Client: The target is a bacterial toxin: MRELRLSRRAENDLSDIADYTIAEFGIEQTRTYRDQFKACFASLLDNPNLGRSADELAPGLRRIRQQAHVVFYLPSENAVLIVRVLHHGVDFERHL

My starting minibinder is: MLTEEEVLELAERFFNTSQGREVAAAAFLYLLLRALADSGSESAREYYERYRRRFERLVRRAAQ

This is the structural model for those sequences.
């Protein structure tokens, strides 16, 4: 199985999502979001081609939609680096 | 080892303290990464141990 790697910025993105979700929707929604991100990341480790190309934003970058967010990642032979997890409404060029 | 429910209950209990947002964020990442490690991702195990220790430290601090 490929290695999962998280950039520092992706760790912060996920922390911000947790903070917002607990504050706005409570613990049960946070559990649901955790399960959805788990499934998403596991799918990328199994098949990194599930997303689509985001080469227009950075060479080799890929993206996959996860509910309200887009997961940006860089696949390699042995790893998937999660680069950012951004709300779908943000300007990706300003945040990448 | 704390159960998922116990972790989430602690996060909710301390949410309104000065440490509450950090506790909640650590709980989320710990449980996410633990679930990935349990499903076979060995690299996730290193990450979840870091967030487990952070969660436990933040809870102790918040309880004071």
């Amino acid at each position: 199985m490929r290695e999962l790697r998280l950039s520092r910025r992706a760790e912060n993105d996920l922390s911000d999502i947790a903070d917002y979700t607990i504050a706005e929707f409570g613990i049960e929604q946070t559990r649901t979001y955790r399960d959805q991100f788990k499934a998403c990341f596991a799918s990328l480790l199994d098949n990194p081609n599930l997303g689509r190309s985001a080469d227009e934003l950075a060479p080799g970058l890929r993206r996959i939609r996860q509910q309200a967010h887009v997961v940006f990642y860089l696949p390699s032979e042995n790893a998937v680096l999660i680069v950012r997890v951004l709300h779908h409404g943000v300007d990706f060029e300003r945040h990448l | 080892m704390l159960t998922e429910e116990e972790v989430l209950e602690l996060a909710e209990r301390f949410f309104n303290t000065s440490q509450g947002r950090e506790v909640a964020a650590a709980a989320f990442l710990y449980l996410l990464l633990r679930a990935l490690a349990d499903s076979g991702s060995e690299s996730a195990r290193e990450y979840y141990e870091r967030y487990r220790r952070r969660f436990e430290r933040l809870v102790r601090r918040a309880a004071q």

Consultant: All structures and binding outcomes here are computed predictions, not measurements.

Client: The first variant changes binder Glu4 to Asp and Ala25 to Gln. Glu4 forms salt bridges with target Arg31 and Arg34; Ala25 touches target Ser15. Is predicted binding better, worse or tied?

Consultant: Better, so both carry forward. Asp4 keeps the Arg34 bridge, while Gln25 spans target Ser15 and Asp19. That longer polar reach may help, though neither substitution is tested alone.

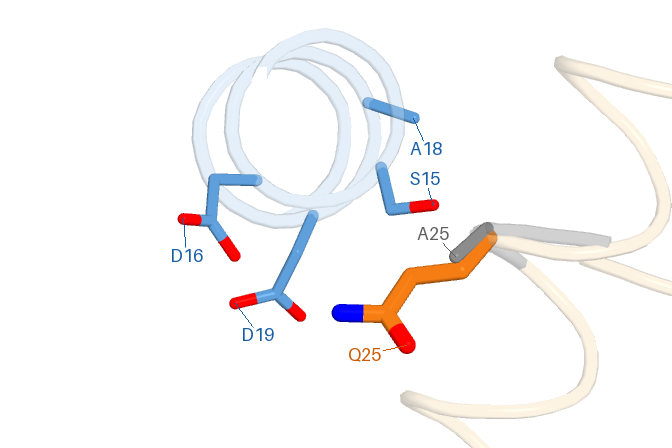
Binder Ala25 to Gln near target Ser15 and Asp19, with the old side chain gray, the new orange and target residues blue. Only one of the repeated predictions is pictured each time, with dashes for its possible hydrogen bonds; the text follows the consensus of the predictions, so the two can differ.

Client: Binder Glu5 pairs with target Arg31, and Leu31 rests against target Arg34. Does Glu5 to Asp with Leu31 to Arg enhance predicted binding over the best design so far?

Consultant: No, it reduces it greatly, and both are dropped. No reliable bound structure emerges. An arginine beside target Arg34 may be repelled, and the shorter aspartate may reach its partner poorly.

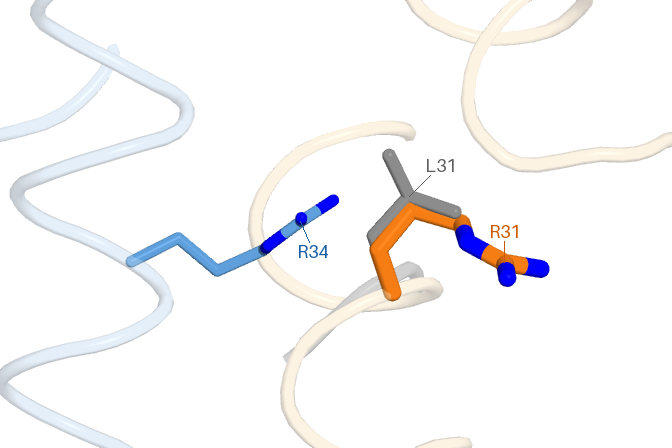
Binder Leu31 to Arg beside target Arg34.

Client: Binder Ala24 touches target Ile22. What's the predicted outcome of Ala24 to Gly?

Consultant: An improvement, which is kept. Gly24 only grazes target Ala18 and Ile22, so the contacts don't explain it. Perhaps losing the methyl lets the second helix settle more comfortably.

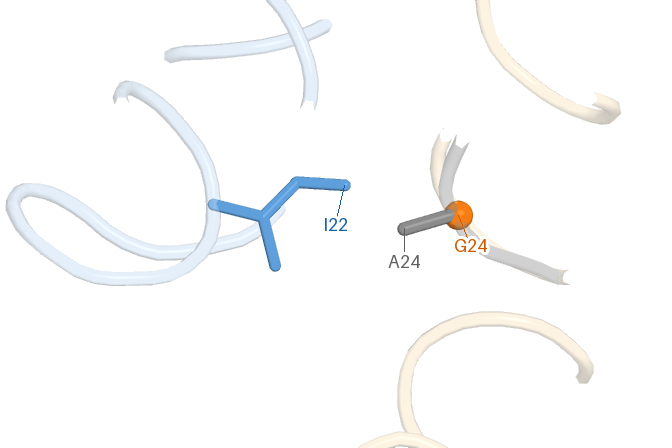
Binder Ala24 to Gly beside target Ile22.

Client: Binder Phe15 lies against target Ile22 and Ala23, and Leu29 against target Leu14 and Ser15. True or false: Phe15 to Gln with Leu29 to His changes binding very little.

Consultant: False; predicted binding improves, and both stay. His29 touches target Glu11 and Leu14, hydrogen bonding to Ser15 and the Glu11 backbone. Gln15 just brushes Ile22, and binder Phe28 loses target Thr30. The new hydrogen bonds plausibly outweigh the lost packing, but either substitution could contribute.

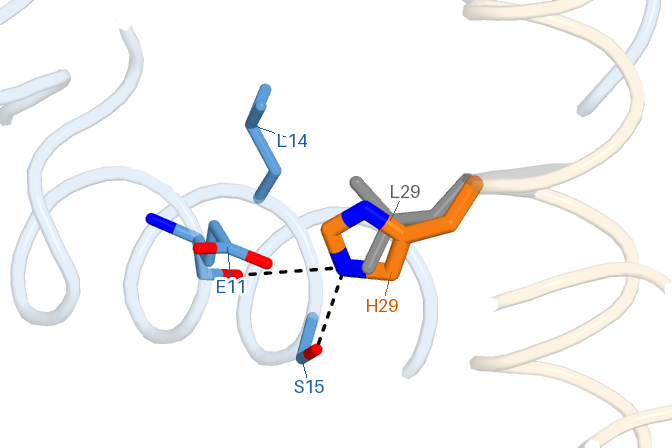
Binder Leu29 to His among target Glu11, Leu14 and Ser15.

Client: Binder Leu8 contacts target Ile27 and Arg31; Leu31 contacts target Arg34. My claim: Leu8 to Val with Leu31 to Glu leaves binding about equal. True or false?

Consultant: False; predicted binding is far worse, with no dependable placement. Both are discarded. Glutamate might pair with arginine, but the leucines' nonpolar contact with the arginine stems may matter more.

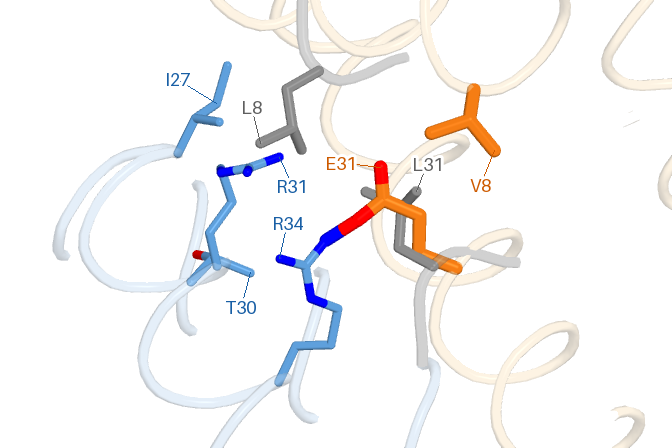
Binder Leu31 to Glu and Leu8 to Val near target Ile27, Arg31 and Arg34.

Client: Binder Asp4 now bridges to target Arg31 and Arg34, Gln25 hydrogen bonds to target Asp19, and His29 to target Glu11 and Ser15. Rate Asp4 to Glu, Gln25 to Ala and His29 to Leu together: better, worse or tie?

Consultant: Worse in the prediction, so these reversions aren't adopted. Glu4 retains both bridges, but Ala25 and Leu29 lose the hydrogen bonds, and binder Leu31 loses its backbone bond to target Arg34. This suggests the polar network matters.

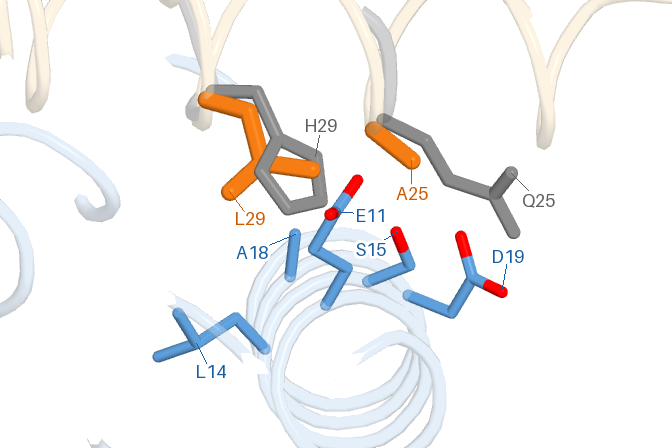
Binder His29 to Leu and Gln25 to Ala near target Glu11, Leu14, Ser15 and Asp19.

Client: Binder Ala35 meets target Lys38, while loop residue Ser41 skims target Met1, Leu4 and Leu45. Does Ala35 to Tyr with Ser41 to Trp enhance binding?

Consultant: No, predicted binding falls sharply, without a convincing complex, so neither stays. One or both rings may be too bulky for the available space.

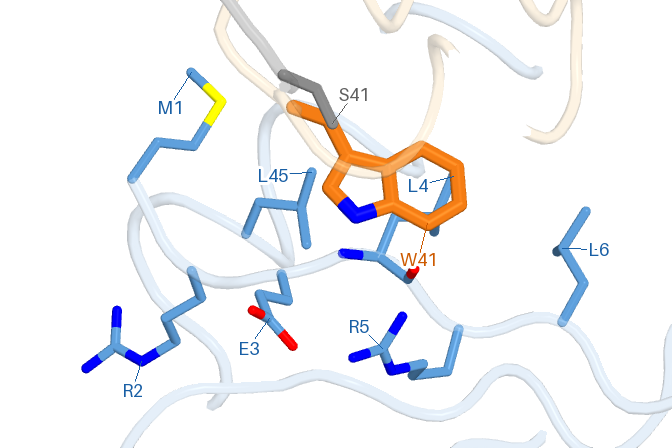
Binder Ser41 to Trp, overlaid on the earlier design's pose, near target Met1, Leu4 and Leu45.

Client: Binder Gln15 brushes target Ile22, Arg21 pairs with target Asp19, and Ser43 touches target Glu3 and hydrogen bonds to the Leu4 backbone. What comes of Gln15 to Val, Arg21 to His and Ser43 to Trp?

Consultant: A large predicted reduction, leaving the arrangement uncertain; none is kept. Tryptophan lacks serine's hydroxyl and may crowd the target strand, though the other substitutions could share responsibility.

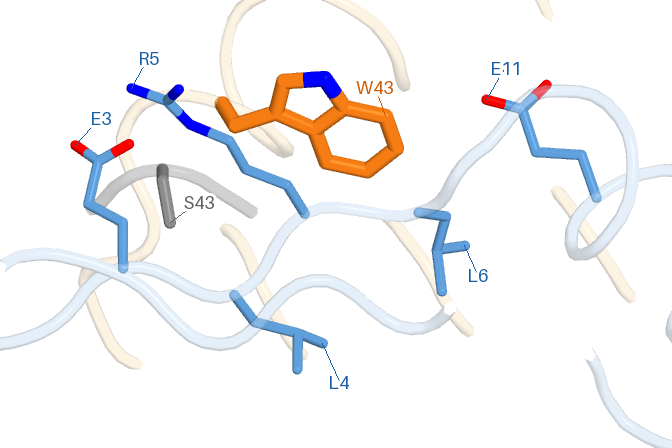
Binder Ser43 to Trp near target Glu3, Leu4, Arg5 and Leu6.

Client: Binder Leu8 sits against target Ile27 and Arg31; Ser43 and Tyr51 hydrogen bond to target Leu4 and Glu11, respectively. True or false: combining Leu8 to Lys, Ser43 to Ala and Tyr51 to His changes little.

Consultant: False; computed binding deteriorates severely, and all are dropped. No trustworthy structure results, but two hydrogen bonds and a nonpolar contact are plausibly compromised together.

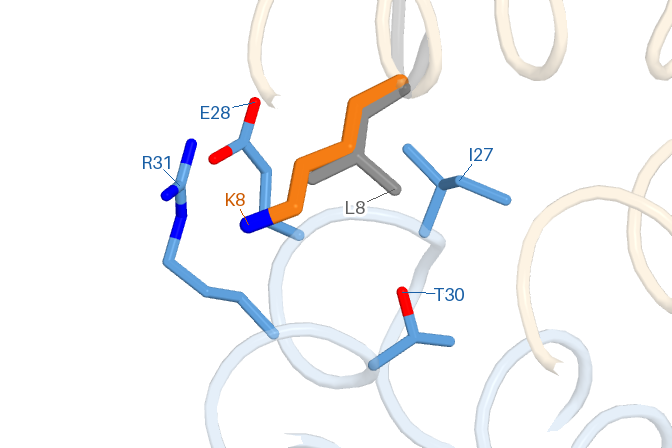
Binder Leu8 to Lys, overlaid on the earlier design's pose, near target Ile27 and Arg31.

Client: Binder Asp38 has no consistent target contact. Claim: the Asp38 to Asn variant and the best design so far bind about equally.

Consultant: True, as modelled. Asn38 also lacks a partner, so this charge seems unimportant for binding. Asp38 remains.

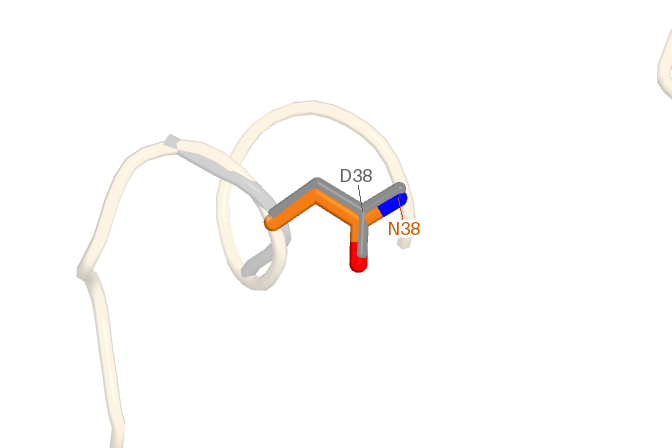
Binder Asp38 to Asn, with no target residue close enough to show.

Client: Binder Arg21 pairs with target Asp19, His29 bonds to target Glu11 and Ser15, and Tyr51 also bonds to Glu11. Better, worse or tie for Arg21 to Lys, His29 to Phe and Tyr51 to Trp?

Consultant: Far worse by prediction, with no settled binding position, so none carries forward. Phenylalanine cannot make histidine's hydrogen bonds and tryptophan lacks tyrosine's hydroxyl, which may undo the network around Glu11.

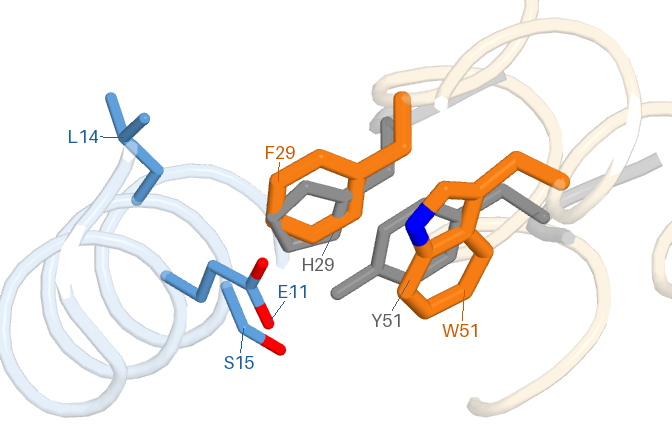
Binder His29 to Phe and Tyr51 to Trp near target Glu11, Leu14 and Ser15.

Client: Binder Gln25 and Tyr51 hydrogen bond to target Asp19 and Glu11, respectively. Does Gln25 to Glu with Tyr51 to Glu enhance binding?

Consultant: No, expected binding drops steeply, and both are rejected. The complex isn't reliably placed, likely because each substitution replaces a hydrogen bond donor with a negative charge facing another.

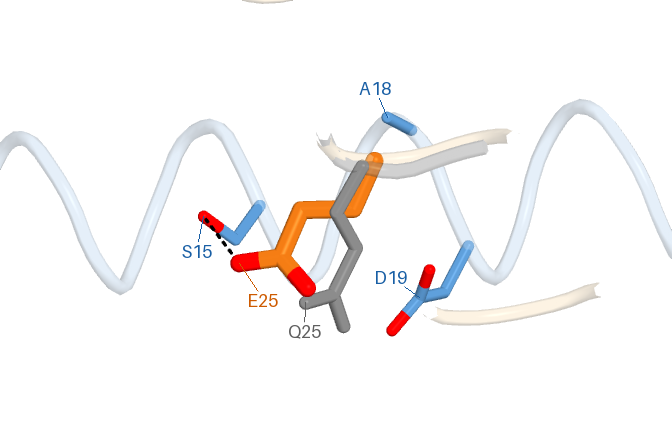
Binder Gln25 to Glu near target Ser15, Ala18 and Asp19.

Client: Binder Glu12 touches target Ile27, Arg21 bridges to target Asp19, and Ser41 skims target Met1, Leu4 and Leu45. What's the outcome of Glu12 to Arg, Arg21 to Lys and Ser41 to Val?

Consultant: A predicted improvement, and all three are kept. Arg12 forms a salt bridge with target Glu28, Val41 nestles against Leu45, and Lys21 touches Asp19 without a bridge. Binder Tyr47 gains target Glu11, while binder Leu36 loses target Ala42. The new charge pair and nonpolar contact may both help.

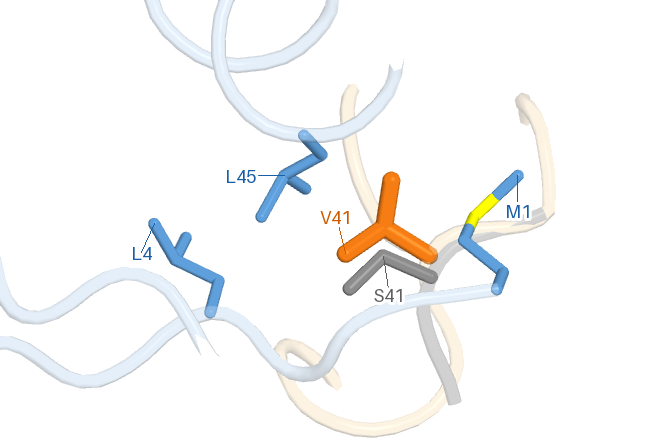
Binder Ser41 to Val among target Met1, Leu4 and Leu45.

Client: Binder Thr3 and binder Arg34 make no lasting target contact. True or false: Thr3 to Ser with Arg34 to Asn changes binding very little.

Consultant: True in the prediction, probably because neither replacement engages the target. Binder Ala35 picks up target Arg34 without evident benefit. Neither substitution is retained.

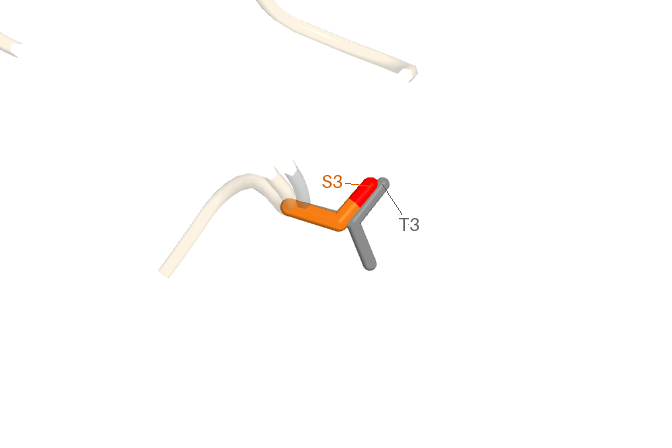
Binder Thr3 to Ser, with no target residue near enough to draw.

Client: Binder Glu5 pairs with target Arg31, and Lys21 touches target Asp19. Binder Tyr47 lies across target Arg5, Leu6 and Glu11, hydrogen bonding to the Leu6 backbone. Claim: Glu5 to Leu, Lys21 to Thr and Tyr47 to Gly leave binding about equal.

Consultant: False; modelled binding is far worse, so none stays. Leu5 touches target Glu28 and Arg31, Thr21 scarcely reaches Asp19, and Gly47 holds nothing. The binder shifts, its Phe28 and Tyr51 losing packing against target Tyr33 and Glu11, respectively. Losing the tyrosine anchor is a plausible cause, though not isolated.

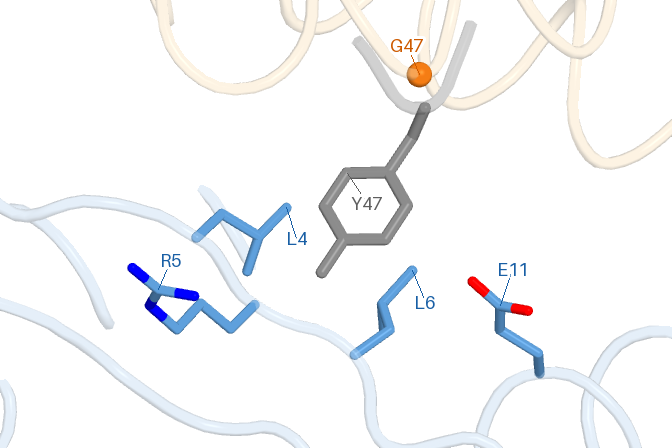
Binder Tyr47 to Gly near target Arg5, Leu6 and Glu11.

Client: Binder Glu46 and Arg52 have no regular target partners. Better, worse or tie for Glu46 to Gly with Arg52 to Ala?

Consultant: A predicted tie, presumably because both positions still sit outside the interface. The best design so far stands.

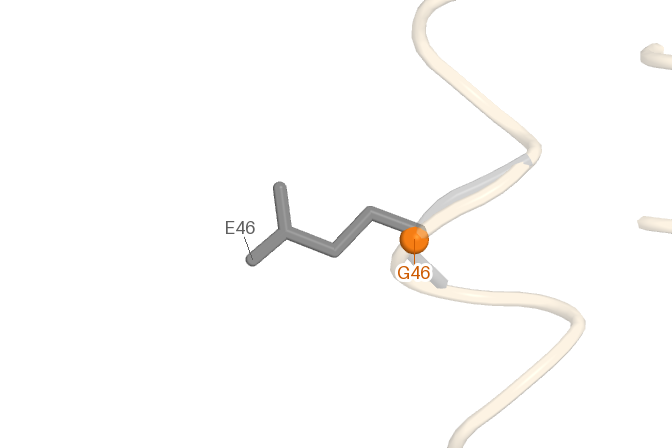
Binder Glu46 to Gly, with no target residue within drawing range.

Client: Binder Leu36 rests on target Lys38 and Phe41. Does Leu36 to Ser enhance binding?

Consultant: No, it reduces predicted binding, so leucine stays. Ser36 only grazes Lys38 and loses Phe41. Binder Val41 gains target Leu4, apparently too little to replace that hydrophobic packing.

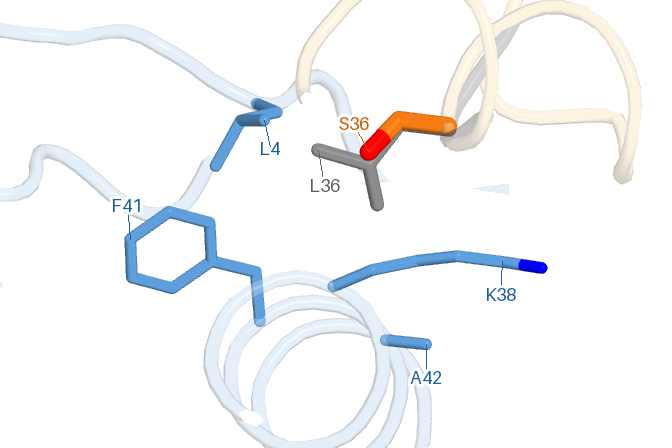
Binder Leu36 to Ser near target Leu4, Lys38, Phe41 and Ala42.

Client: Which design is best overall?

Consultant: The one carrying Glu4 to Asp, Glu12 to Arg, Phe15 to Gln, Arg21 to Lys, Ala24 to Gly, Ala25 to Gln, Leu29 to His and Ser41 to Val. It has a confidently modelled interface and is predicted to bind far better than the start: MLTDEEVLELARRFQNTSQGKEVGQAAFHYLLLRALADSGVESAREYYERYRRRFERLVRRAAQ

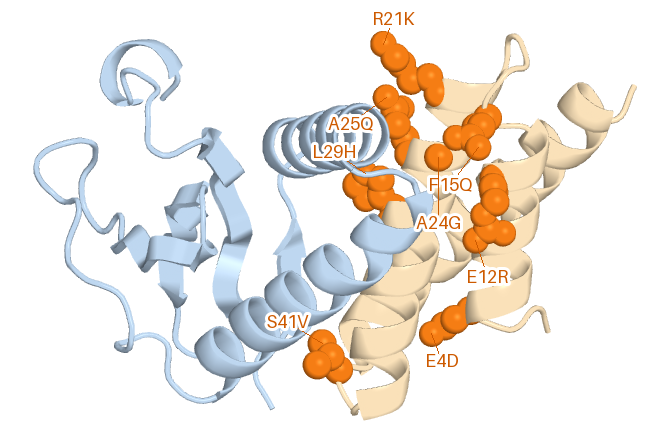
The whole final complex, with the target pale blue, the binder pale orange and side chains differing from the start as orange spheres.

Client: What does this target want from a binder?

Consultant: The predictions favor a second helix combining hydrogen bond donors with nonpolar packing. Binder Gln25 and His29 meet target Asp19, Ser15 and Glu11, with tiny Gly24 alongside. Binder Phe28, Leu31, Leu32 and Leu36 cover target Leu14, Tyr33, Arg34, Phe37 and Phe41, though Phe28 and Leu32 are never varied.

On the third helix, they favor hydroxyl-bearing Ser43, Tyr47 and Tyr51 against the target's strand backbone and Glu11. Binder Asp4, Glu5, Arg12 and Arg50 complement the charges of target Arg34, Arg31, Glu28 and Glu11, while binder Leu8 and Val41 add modest hydrophobic contacts.

Most evidence comes from combined substitutions, but the predictions favor avoiding like charges face to face, bulky rings at binder positions 35, 41 and 43, and the loss of interface hydrogen bond donors or of Leu36's packing.